# Fitting a helical minibinder to a Nostoc Knr4/Smi1-like protein

A tryptophan on a short stretch of helix is the landmark of this site, with the binder's two helices lying against it. It belongs to the target, a Knr4/Smi1-like domain-containing protein from an unclassified Nostoc. All structures and outcomes here are computed by a structural model, so they are plausible but untested.

Target sequence: MNDRENIQQYFRNLLEIIENQRPGYIALLKEGLLDDEIQNSITTHPIPEGLMAIYSCVKGYDLEIPKNFDFPTYLLPGYDLIQIDKVDSVINRLQNVHKNPDCWGWQPDMIPFLYGSGGDYYCVRTLSDDRSVVWTPKDDVLYIICQNIKDFILIVTECYKKEMLIFWMKIDIWNVIMI

Starting binder: MKKTSEELEEEKKERKKIFEILTKMMKDLADLIMSSDLSKKEKKKIIKQMNIIIIILFKVMLEDLKEEEEEKELQ

Structure prediction before any mutation:
């Protein structure tokens, strides 16, 4: 039962595909962390194995680095992998903004891992029976993407292999212009 | 195993049509954003719709990936 090692290999394969298309991408995300370092960085929730696998491979994108139109920083167009030492601060900010439990978007069981400049996130749920990947737009209900991070990695990998992201690059360019 | 080979092939055809339609819509919306003088607020609304379409494409792609795995297991 070493599902984590399988997820790590899937994510490394994705990183190599991106690196071939955008040399320097892996260096931008920095070196991955040991399990103890990851667990010390995200203290608010139990950490799904898929997220442990991702952050064991890379640290994430430093959102404080200004975007460069000529070098896309995204994992998906419009969305950057959140550097792990910022994840708890993002959780705290989202919890403060969404204190009203009648809001349908944000839920307290979620860990955000992709940041959108419009205040939208991709998150993973941390319930014992639900590790779904979801999209949380700022002003709308959440959207369920898939059942776990492994499936999410496979979907994103197919997007890169099929060059589907050509059309989506216009979204990322727009986000850079709007900053 | 509930699905026949014919039912799987028909579902593949339907997903392919949906995928092509949604990909065309994505291209048209991207061109609209880049070529129009819409306000920033209006462009943000279009980008939100494009993200929703992307989620649907993700679900279609995941169905294809899982069906391919099932076909390999039958061989």
């Amino acid at each position: 039962m070493n599902d984590r090692e399988n997820i790590q290999q899937y994510f490394r394969n994705l990183l190599e595909i991106i690196e071939n298309q955008r040399p320097g991408y892996i260096a931008l995300l920095k070196e991955g962390l040991l399990d103890d370092e990851i667990q010390n960085s995200i203290t608010t929730h139990p950490i799904p194995e898929g997220l442990m696998a991702i952050y064991s491979c890379v640290k994430g994108y430093d959102l404080e680095i200004p975007k460069n139109f000529d070098f896309p920083t995204y994992l998906l167009p419009g969305y950057d992998l959140i550097q792990i030492d910022k994840v708890d601060s993002v959780i705290n900010r989202l919890q403060n903004v969404h204190k009203n439990p009648d809001c349908w978007g944000w839920q307290p069981d979620m860990i955000p891992f992709l940041y959108g400049s419009g205040g939208d996130y991709y998150c993973v749920r941390t319930l014992s029976d639900d590790r779904s990947v979801v999209w949380t737009p700022k002003d709308d209900v959440l959207y369920i993407i898939c059942q776990n991070i492994k499936d999410f990695i496979l979907i994103v990998t197919e997007c890169y292999k099929k060059e589907m992201l050509i059309f989506w690059m216009k979204i990322d360019i727009w986000n850079v212009i709007m900053i | 195993m509930k699905k026949t080979s014919e039912e799987l092939e028909e579902e593949k055809k339907e997903r392919k049509k949906i995928f092509e339609i949604l990909t065309k819509m994505m291209k048209d919306l991207a061109d609209l954003i880049m070529s129009s003088d819409l306000s920033k607020k209006e462009k943000k609304k279009i980008i939100k719709q494009m993200n929703i379409i992307i989620i649907i494409l993700f679900k279609v792609m995941l169905e294809d990936l899982k069906e391919e795995e099932e076909e390999k297991e039958l061989q």

That tryptophan is W168. Residues numbered up to 75 below are the binder's, and all higher numbers are the target's. Each design is made from, and compared with, the best so far, called the reference.

## 1. I54→V

Problem: What happens when I54→V shortens a side chain in the binder's helix 2?

Solution: The predicted effect is strongly negative. I54 rests against the target's W168, but with valine the model cannot place the binder reliably. That contact alone does not explain why one methyl group matters so much. The starting design remains the reference.

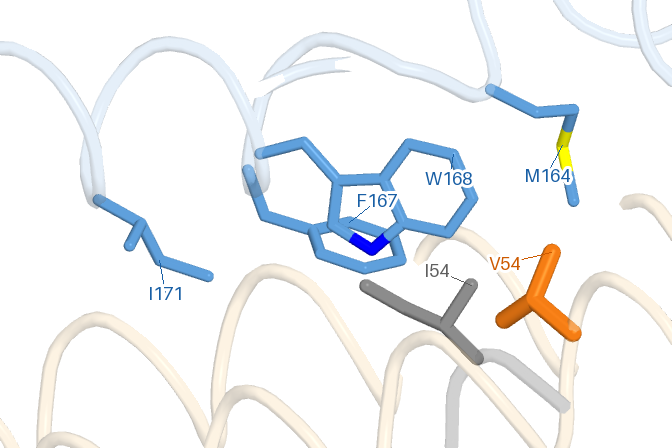
I54→V near the target's M164, F167, W168 and I171, with the old side chain gray, the new one orange and target residues blue. Throughout, dashed lines are the polar contacts of just the one model drawn; the text follows the consensus of the predictions, so the two can differ.

## 2. S36→G

Problem: What does S36→G do in the loop between the binder's helices?

Solution: The predicted effect is neutral. Neither residue keeps in contact with the target, which probably explains the tolerance, although M26 leaves W168 and K44 leaves M178. Serine stays.

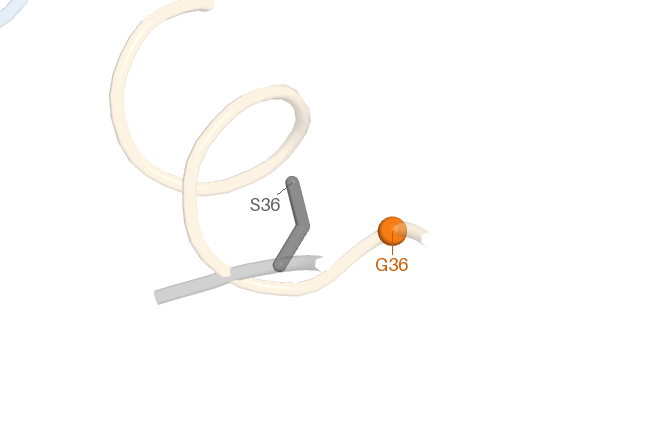
S36→G, with no target residue close enough to draw.

## 3. K59→W

Problem: How does the binder fare with K59→W in helix 2?

Solution: The predicted effect is negative. Lysine hydrogen-bonds to the backbone of the target's I144, and tryptophan bonds to both I144 and I145. Elsewhere, L57 gains M164 and K44 loses M178. A rigid ring may be awkward beside this strand, but the contacts show no clear cause. Lysine stays.

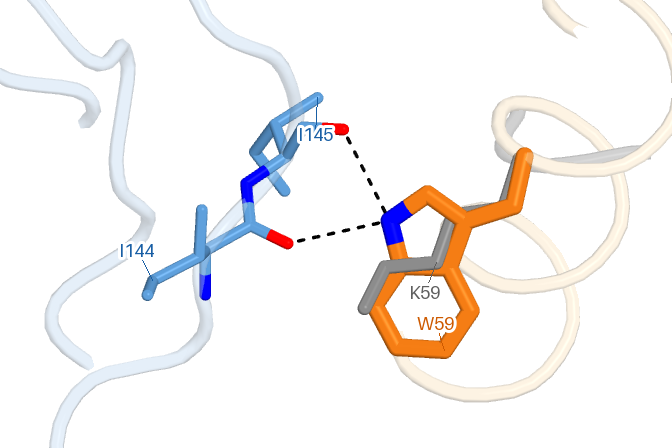
K59→W beside the target's I144 and I145.

## 4. F58→L

Problem: What follows when F58→L removes an aromatic ring from helix 2?

Solution: The predicted effect is neutral. F58 sits among the target's L76, I145, I155, C159 and W168. Leucine keeps L76, I145 and I155 as the binder settles in a different position, suggesting that a smaller hydrophobe can serve this pocket. The reference is unchanged.

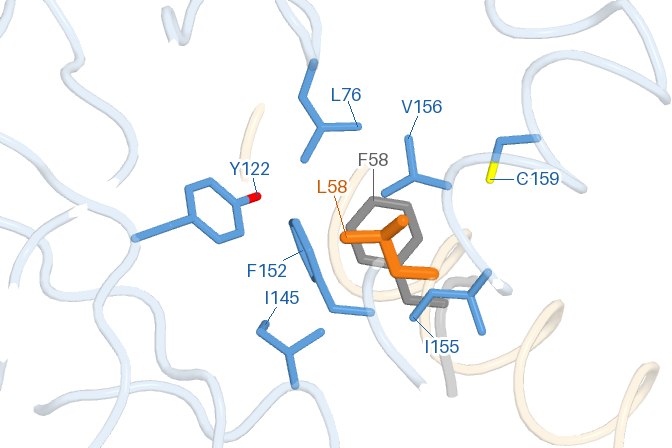
F58→L among target residues including L76, I145, I155 and C159.

## 5. I55→R

Problem: What comes of introducing a charge into helix 2 with I55→R?

Solution: The predicted effect is strongly negative. I55 lies on the target's W135, Y143 and I145, whereas arginine leaves no dependable model of the complex. Burying a long, charged group against this nonpolar patch is probably costly. Isoleucine stays.

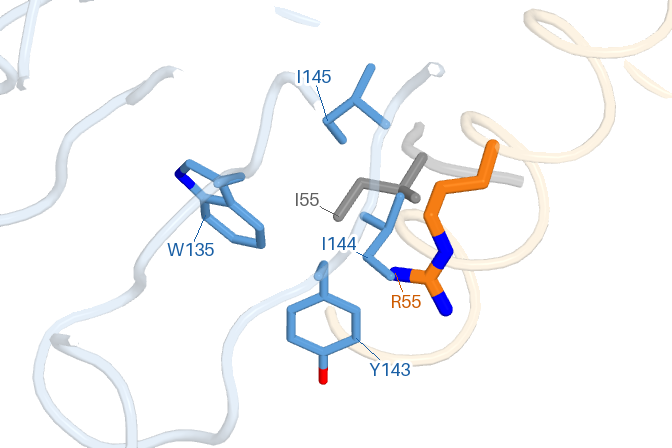
I55→R facing the target's W135, Y143, I144 and I145.

## 6. D31→T, K43→H, K48→V, M50→I

Problem: What do D31→T in helix 1 and K43→H, K48→V and M50→I in helix 2 do together?

Solution: The predicted effect is strongly negative, and the binder's placement becomes uncertain. In the reference, D31 forms a salt bridge with the target's K170, K48 pairs with D139 and D140, K43 touches W174, and M50 touches I171. Losing the charge pairs may contribute, but no mutation can be singled out. None is kept.

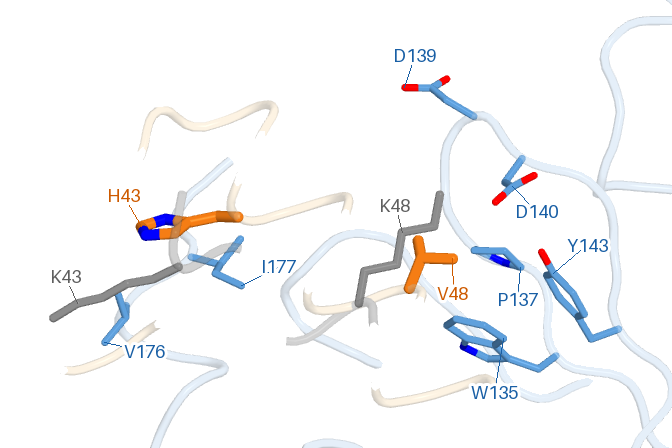
K48→V and K43→H near target residues including D139, D140, V176 and I177.

## 7. N51→H, I54→S, L65→Q, K66→V

Problem: How does helix 2 respond to N51→H, I54→S, L65→Q and K66→V?

Solution: The set has a strongly negative predicted effect, and no trustworthy complex emerges. The original residues meet the target's W135, W168, L154 and D151, respectively, the last through a salt bridge. Disturbing so much of the helix may be the problem. The set is dropped.

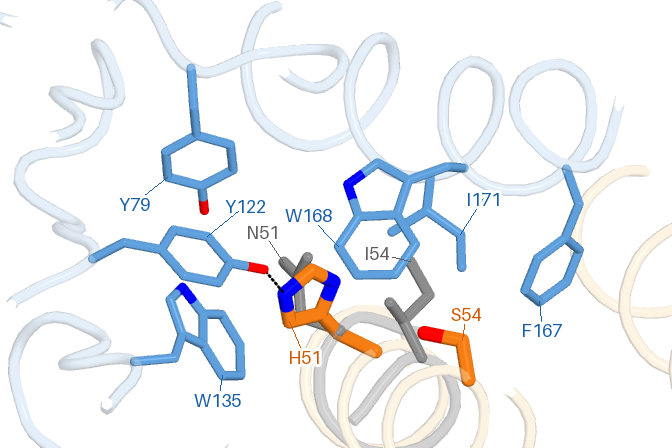
N51→H and I54→S near target residues including Y122, W135 and W168.

## 8. K44→R

Problem: What does exchanging one basic residue for another, K44→R, do early in helix 2?

Solution: The predicted effect is neutral. Lysine touches the target's M178, while arginine forms a salt bridge with D120. N51 also gains a hydrogen bond to Y122, and M34 loses K170. A new charge pair need not bring a net gain, and the reference stands.

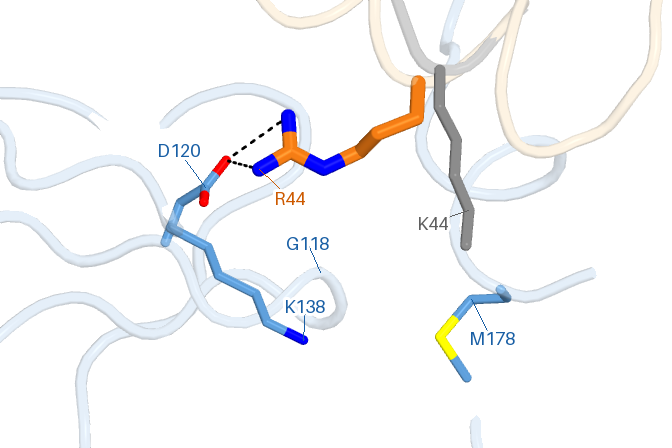
K44→R near the target's G118, D120, K138 and M178.

## 9. L57→I

Problem: Does moving a side-chain branch with L57→I matter in helix 2?

Solution: The predicted effect is neutral. Leucine only grazes the target's M164 and W168. Isoleucine sits more firmly on M164, while K44 loses M178. Either hydrophobe seems adequate at this edge, and leucine stays.

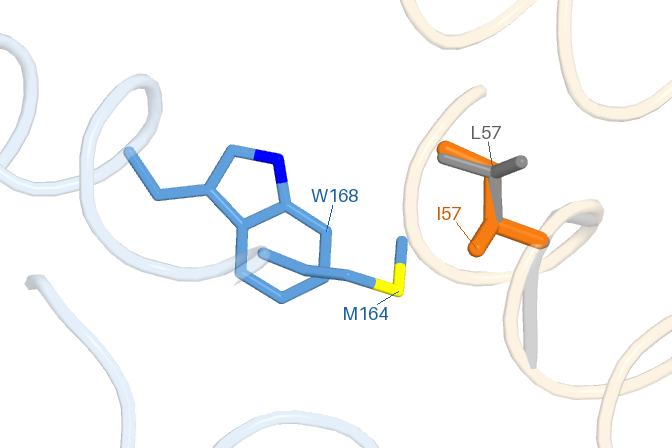
L57→I beside the target's M164 and W168.

## 10. K27→E, K44→F, I47→V, K48→E

Problem: What results from K27→E in helix 1 with K44→F, I47→V and K48→E in helix 2?

Solution: Together they have a negative predicted effect. E27 moves closer to the target's F167, F44 trades M178 for G118 and I177, and V47 trades W174 for I177. E48 loses the salt bridges to D139 and D140 and merely brushes W135. Repulsion from those aspartates is a plausible cause, though it is not tested alone. The set is dropped.

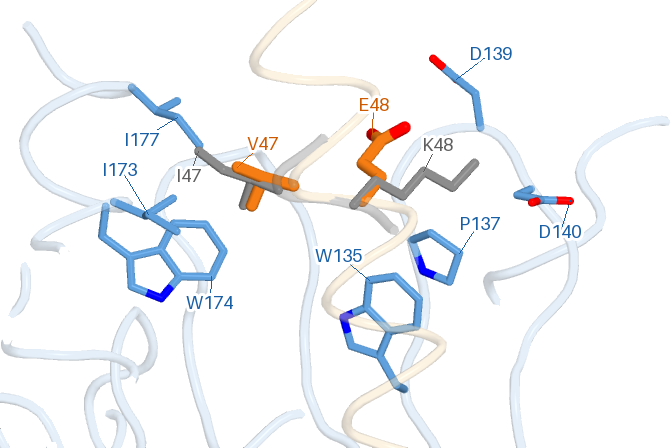
I47→V and K48→E near target residues including D139, D140, W174 and I177.

## 11. I52→K

Problem: What comes of introducing a charge into helix 2 with I52→K?

Solution: The predicted effect is positive. Isoleucine touches only the target's Y143. Lysine lies along both W135 and Y143, hydrogen-bonds to Y143 and forms a salt bridge with D140. Nearby, K48 gains a salt bridge to D120 and N51 a hydrogen bond to Y122.

Lysine probably suits this border because its long nonpolar stem covers aromatic rings while its tip reaches polar groups. This design becomes the reference.

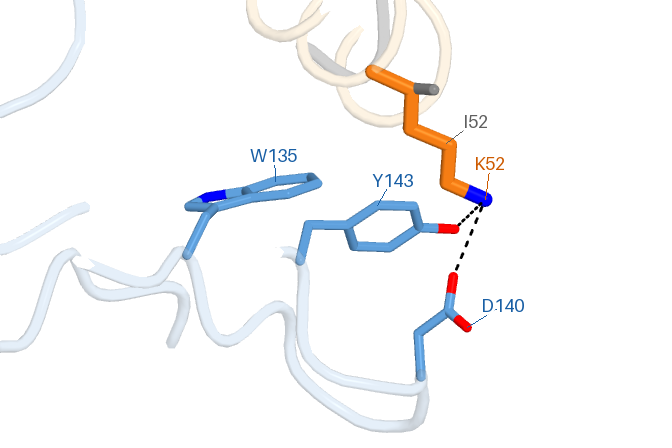
I52→K with the target's W135, D140 and Y143.

## 12. F19→I, N51→K, I54→T, M61→V

Problem: What do F19→I in helix 1 and N51→K, I54→T and M61→V in helix 2 do together?

Solution: Their predicted effect is positive, and the binder repositions. In the reference, F19 and I54 have no stable partner. Now I19 touches the target's M164, and T54 hydrogen-bonds to W168. K51 gives up asparagine's hydrogen bond to Y122, keeps W135, and adds Y79, W168 and a salt bridge to D120. V61 keeps E158 and exchanges C159 for I155 and M164.

Elsewhere, K40 reaches the target's last residue, I179, while K48 loses D120 and K52 loses its hydrogen bond to Y143. Credit belongs to the whole set, which is carried into the new reference.

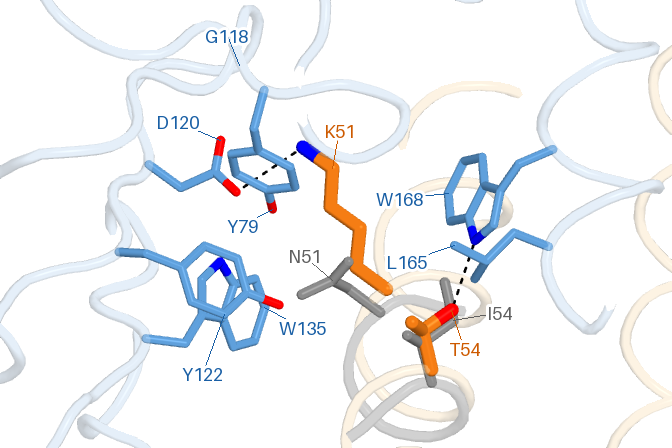
N51→K and I54→T among target residues including Y79, D120, W135 and W168.

## 13. T23→L, K40→M, K52→M, F58→L

Problem: How does the reference take T23→L in helix 1 with K40→M, K52→M and F58→L in helix 2?

Solution: The predicted effect is neutral. L23 moves from the target's F167 to M164. M40 loses lysine's backbone hydrogen bonds to I177, M178 and I179 and only skims V176. M52 keeps W135 and Y143 without the D140 salt bridge, and L58 loses C159.

New contacts from M26, M34 and I47 may compensate. The lost polar bonds appear dispensable in this combination, but the set is not kept.

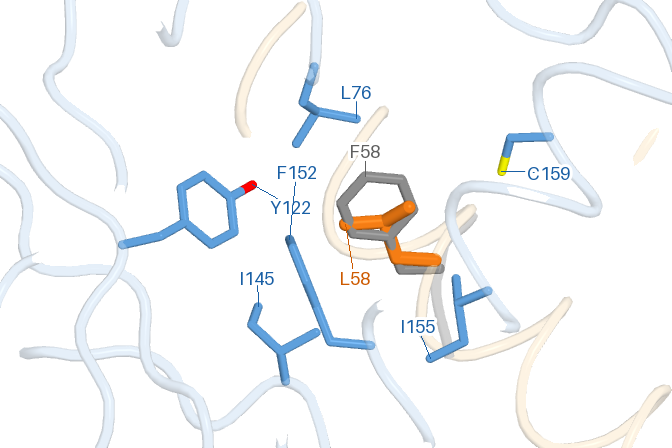
F58→L among target residues including L76, Y122, I145 and I155.

## 14. T54→D

Problem: What happens when T54→D puts an acid in helix 2?

Solution: The predicted effect is neutral. Aspartate preserves threonine's hydrogen bond to the target's W168 and also rests against that residue. In this reference, either small side chain seems able to supply a suitable oxygen. Threonine stays.

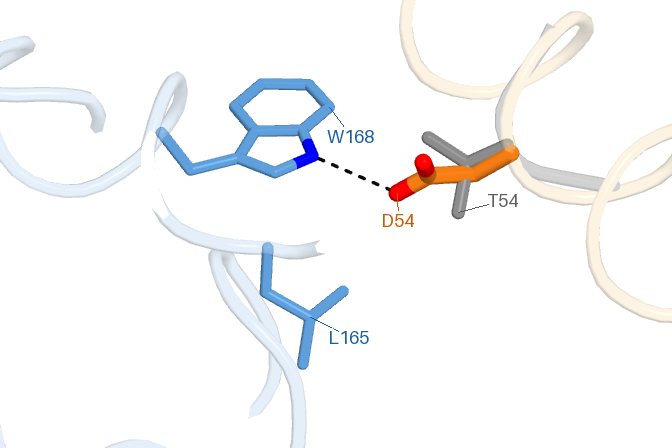
T54→D beside the target's L165 and W168.

## 15. M34→I, K59→R, V61→Y, L65→Q

Problem: What follows from M34→I in helix 1 with K59→R, V61→Y and L65→Q in helix 2?

Solution: The predicted effect is strongly negative. I34 switches from the target's I171 to K170, and R59 keeps the backbone bond to I144. Y61 retains M164 but leaves I155 and E158 for K162. Q65 has only slight contact with L154 and E158, where leucine sat snugly, and I19 loses M164.

A poorer fit along this target helix may be responsible, although the mutations are not separated. The reference stands.

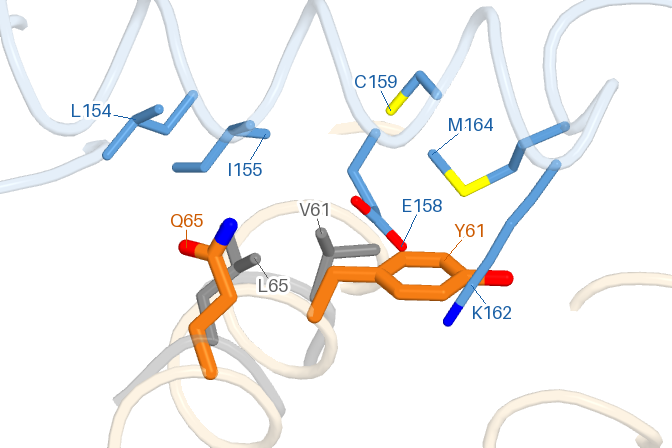
V61→Y and L65→Q near target residues including L154, I155, E158, K162 and M164.

## 16. I19→H

Problem: What does a polar ring do in helix 1, introduced by I19→H?

Solution: The predicted effect is neutral. Histidine touches the target's M164 as isoleucine does, though A30 loses I171. This contact apparently does not demand an aliphatic side chain. Isoleucine stays.

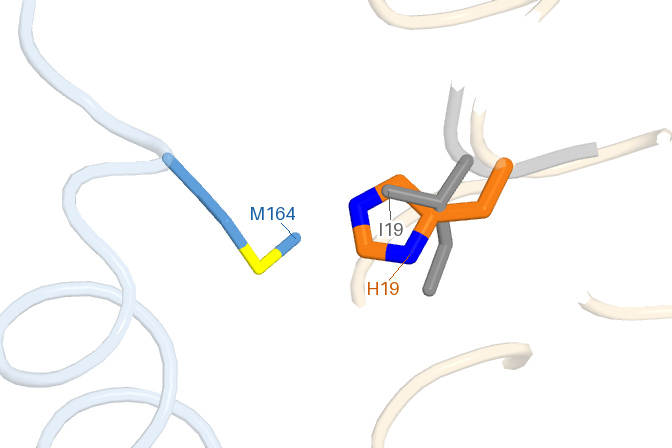
I19→H beside the target's M164.

## 17. K59→A

Problem: What happens when K59→A cuts a helix 2 side chain down to a methyl group?

Solution: The predicted effect is neutral. The hydrogen bond to the backbone of the target's I144 disappears, and I55 loses Y143. That bond seems to add little, so the earlier cost of tryptophan more likely reflects its bulk than the absence of lysine. The reference is unchanged.

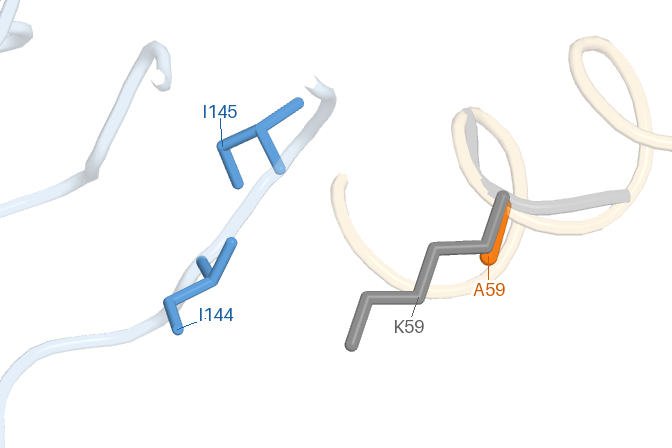
K59→A beside the target's I144 and I145.

## 18. E10→A

Problem: What does removing a charge early in helix 1 with E10→A do?

Solution: The predicted effect is neutral, probably because neither residue engages the target. K40 gains a contact with the target's V176 without a net benefit. Glutamate stays.

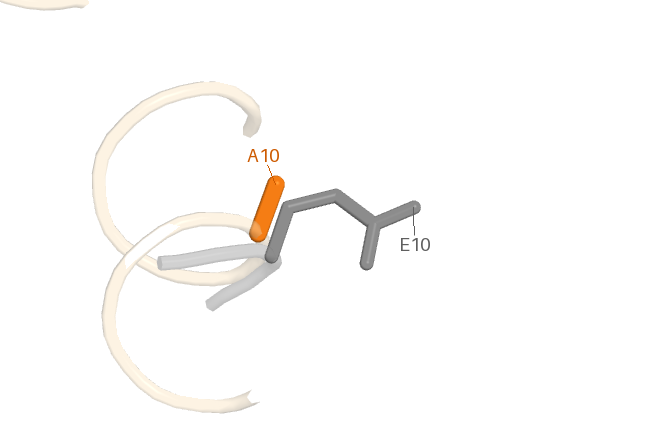
E10→A, with no target residue close enough to draw.

## The resulting binder

Design 12 is the best overall, combining I52→K with F19→I, N51→K, I54→T and M61→V. Its predicted advantage over the start is large, and its interface is modelled with confidence.

Final binder: MKKTSEELEEEKKERKKIIEILTKMMKDLADLIMSSDLSKKEKKKIIKQMKKITIILFKVVLEDLKEEEEEKELQ

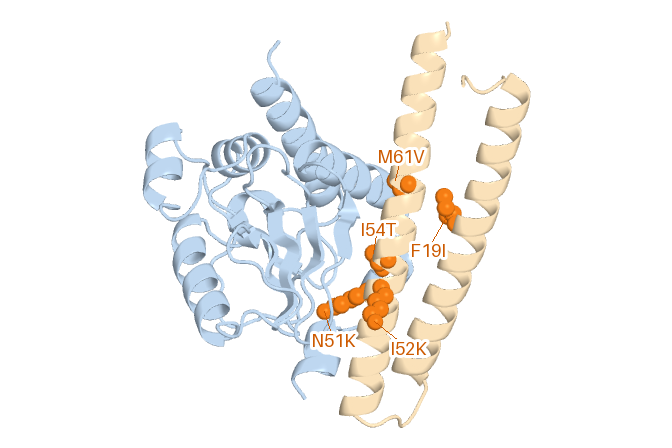
The final complex, with the target pale blue, the binder pale orange and side chains that differ from the start as orange spheres.

## What this target wants

The predictions favor a nonpolar face on binder helix 2. I55 covers the target's W135, Y143 and I145, while phenylalanine or leucine at 58 occupies the pocket by L76, I145 and I155. V61, L62 and L65 continue along the target helix bearing L154, I155 and E158. Helix 1 adds support against M164, F167, W168 and I171.

Beside that face, the predictions favor lysines at binder positions 48, 51 and 52, facing the target's D120, D139 and D140. Only the gain at 52 is shown by a single mutation, and methionine there is tolerated in one combination. In the final setting, threonine or aspartate at 54 can hydrogen-bond to W168. Positions 10, 19, 36, 44 and 57 accept the single substitutions tried, and 59 accepts alanine.

The predictions argue against arginine at 55, tryptophan at 59 and, in the starting binder, valine at 54. With less certainty, since these changes come only in groups, they also discourage removing the positive charge at 48 or combining a bulky ring at 61 with a polar residue at 65.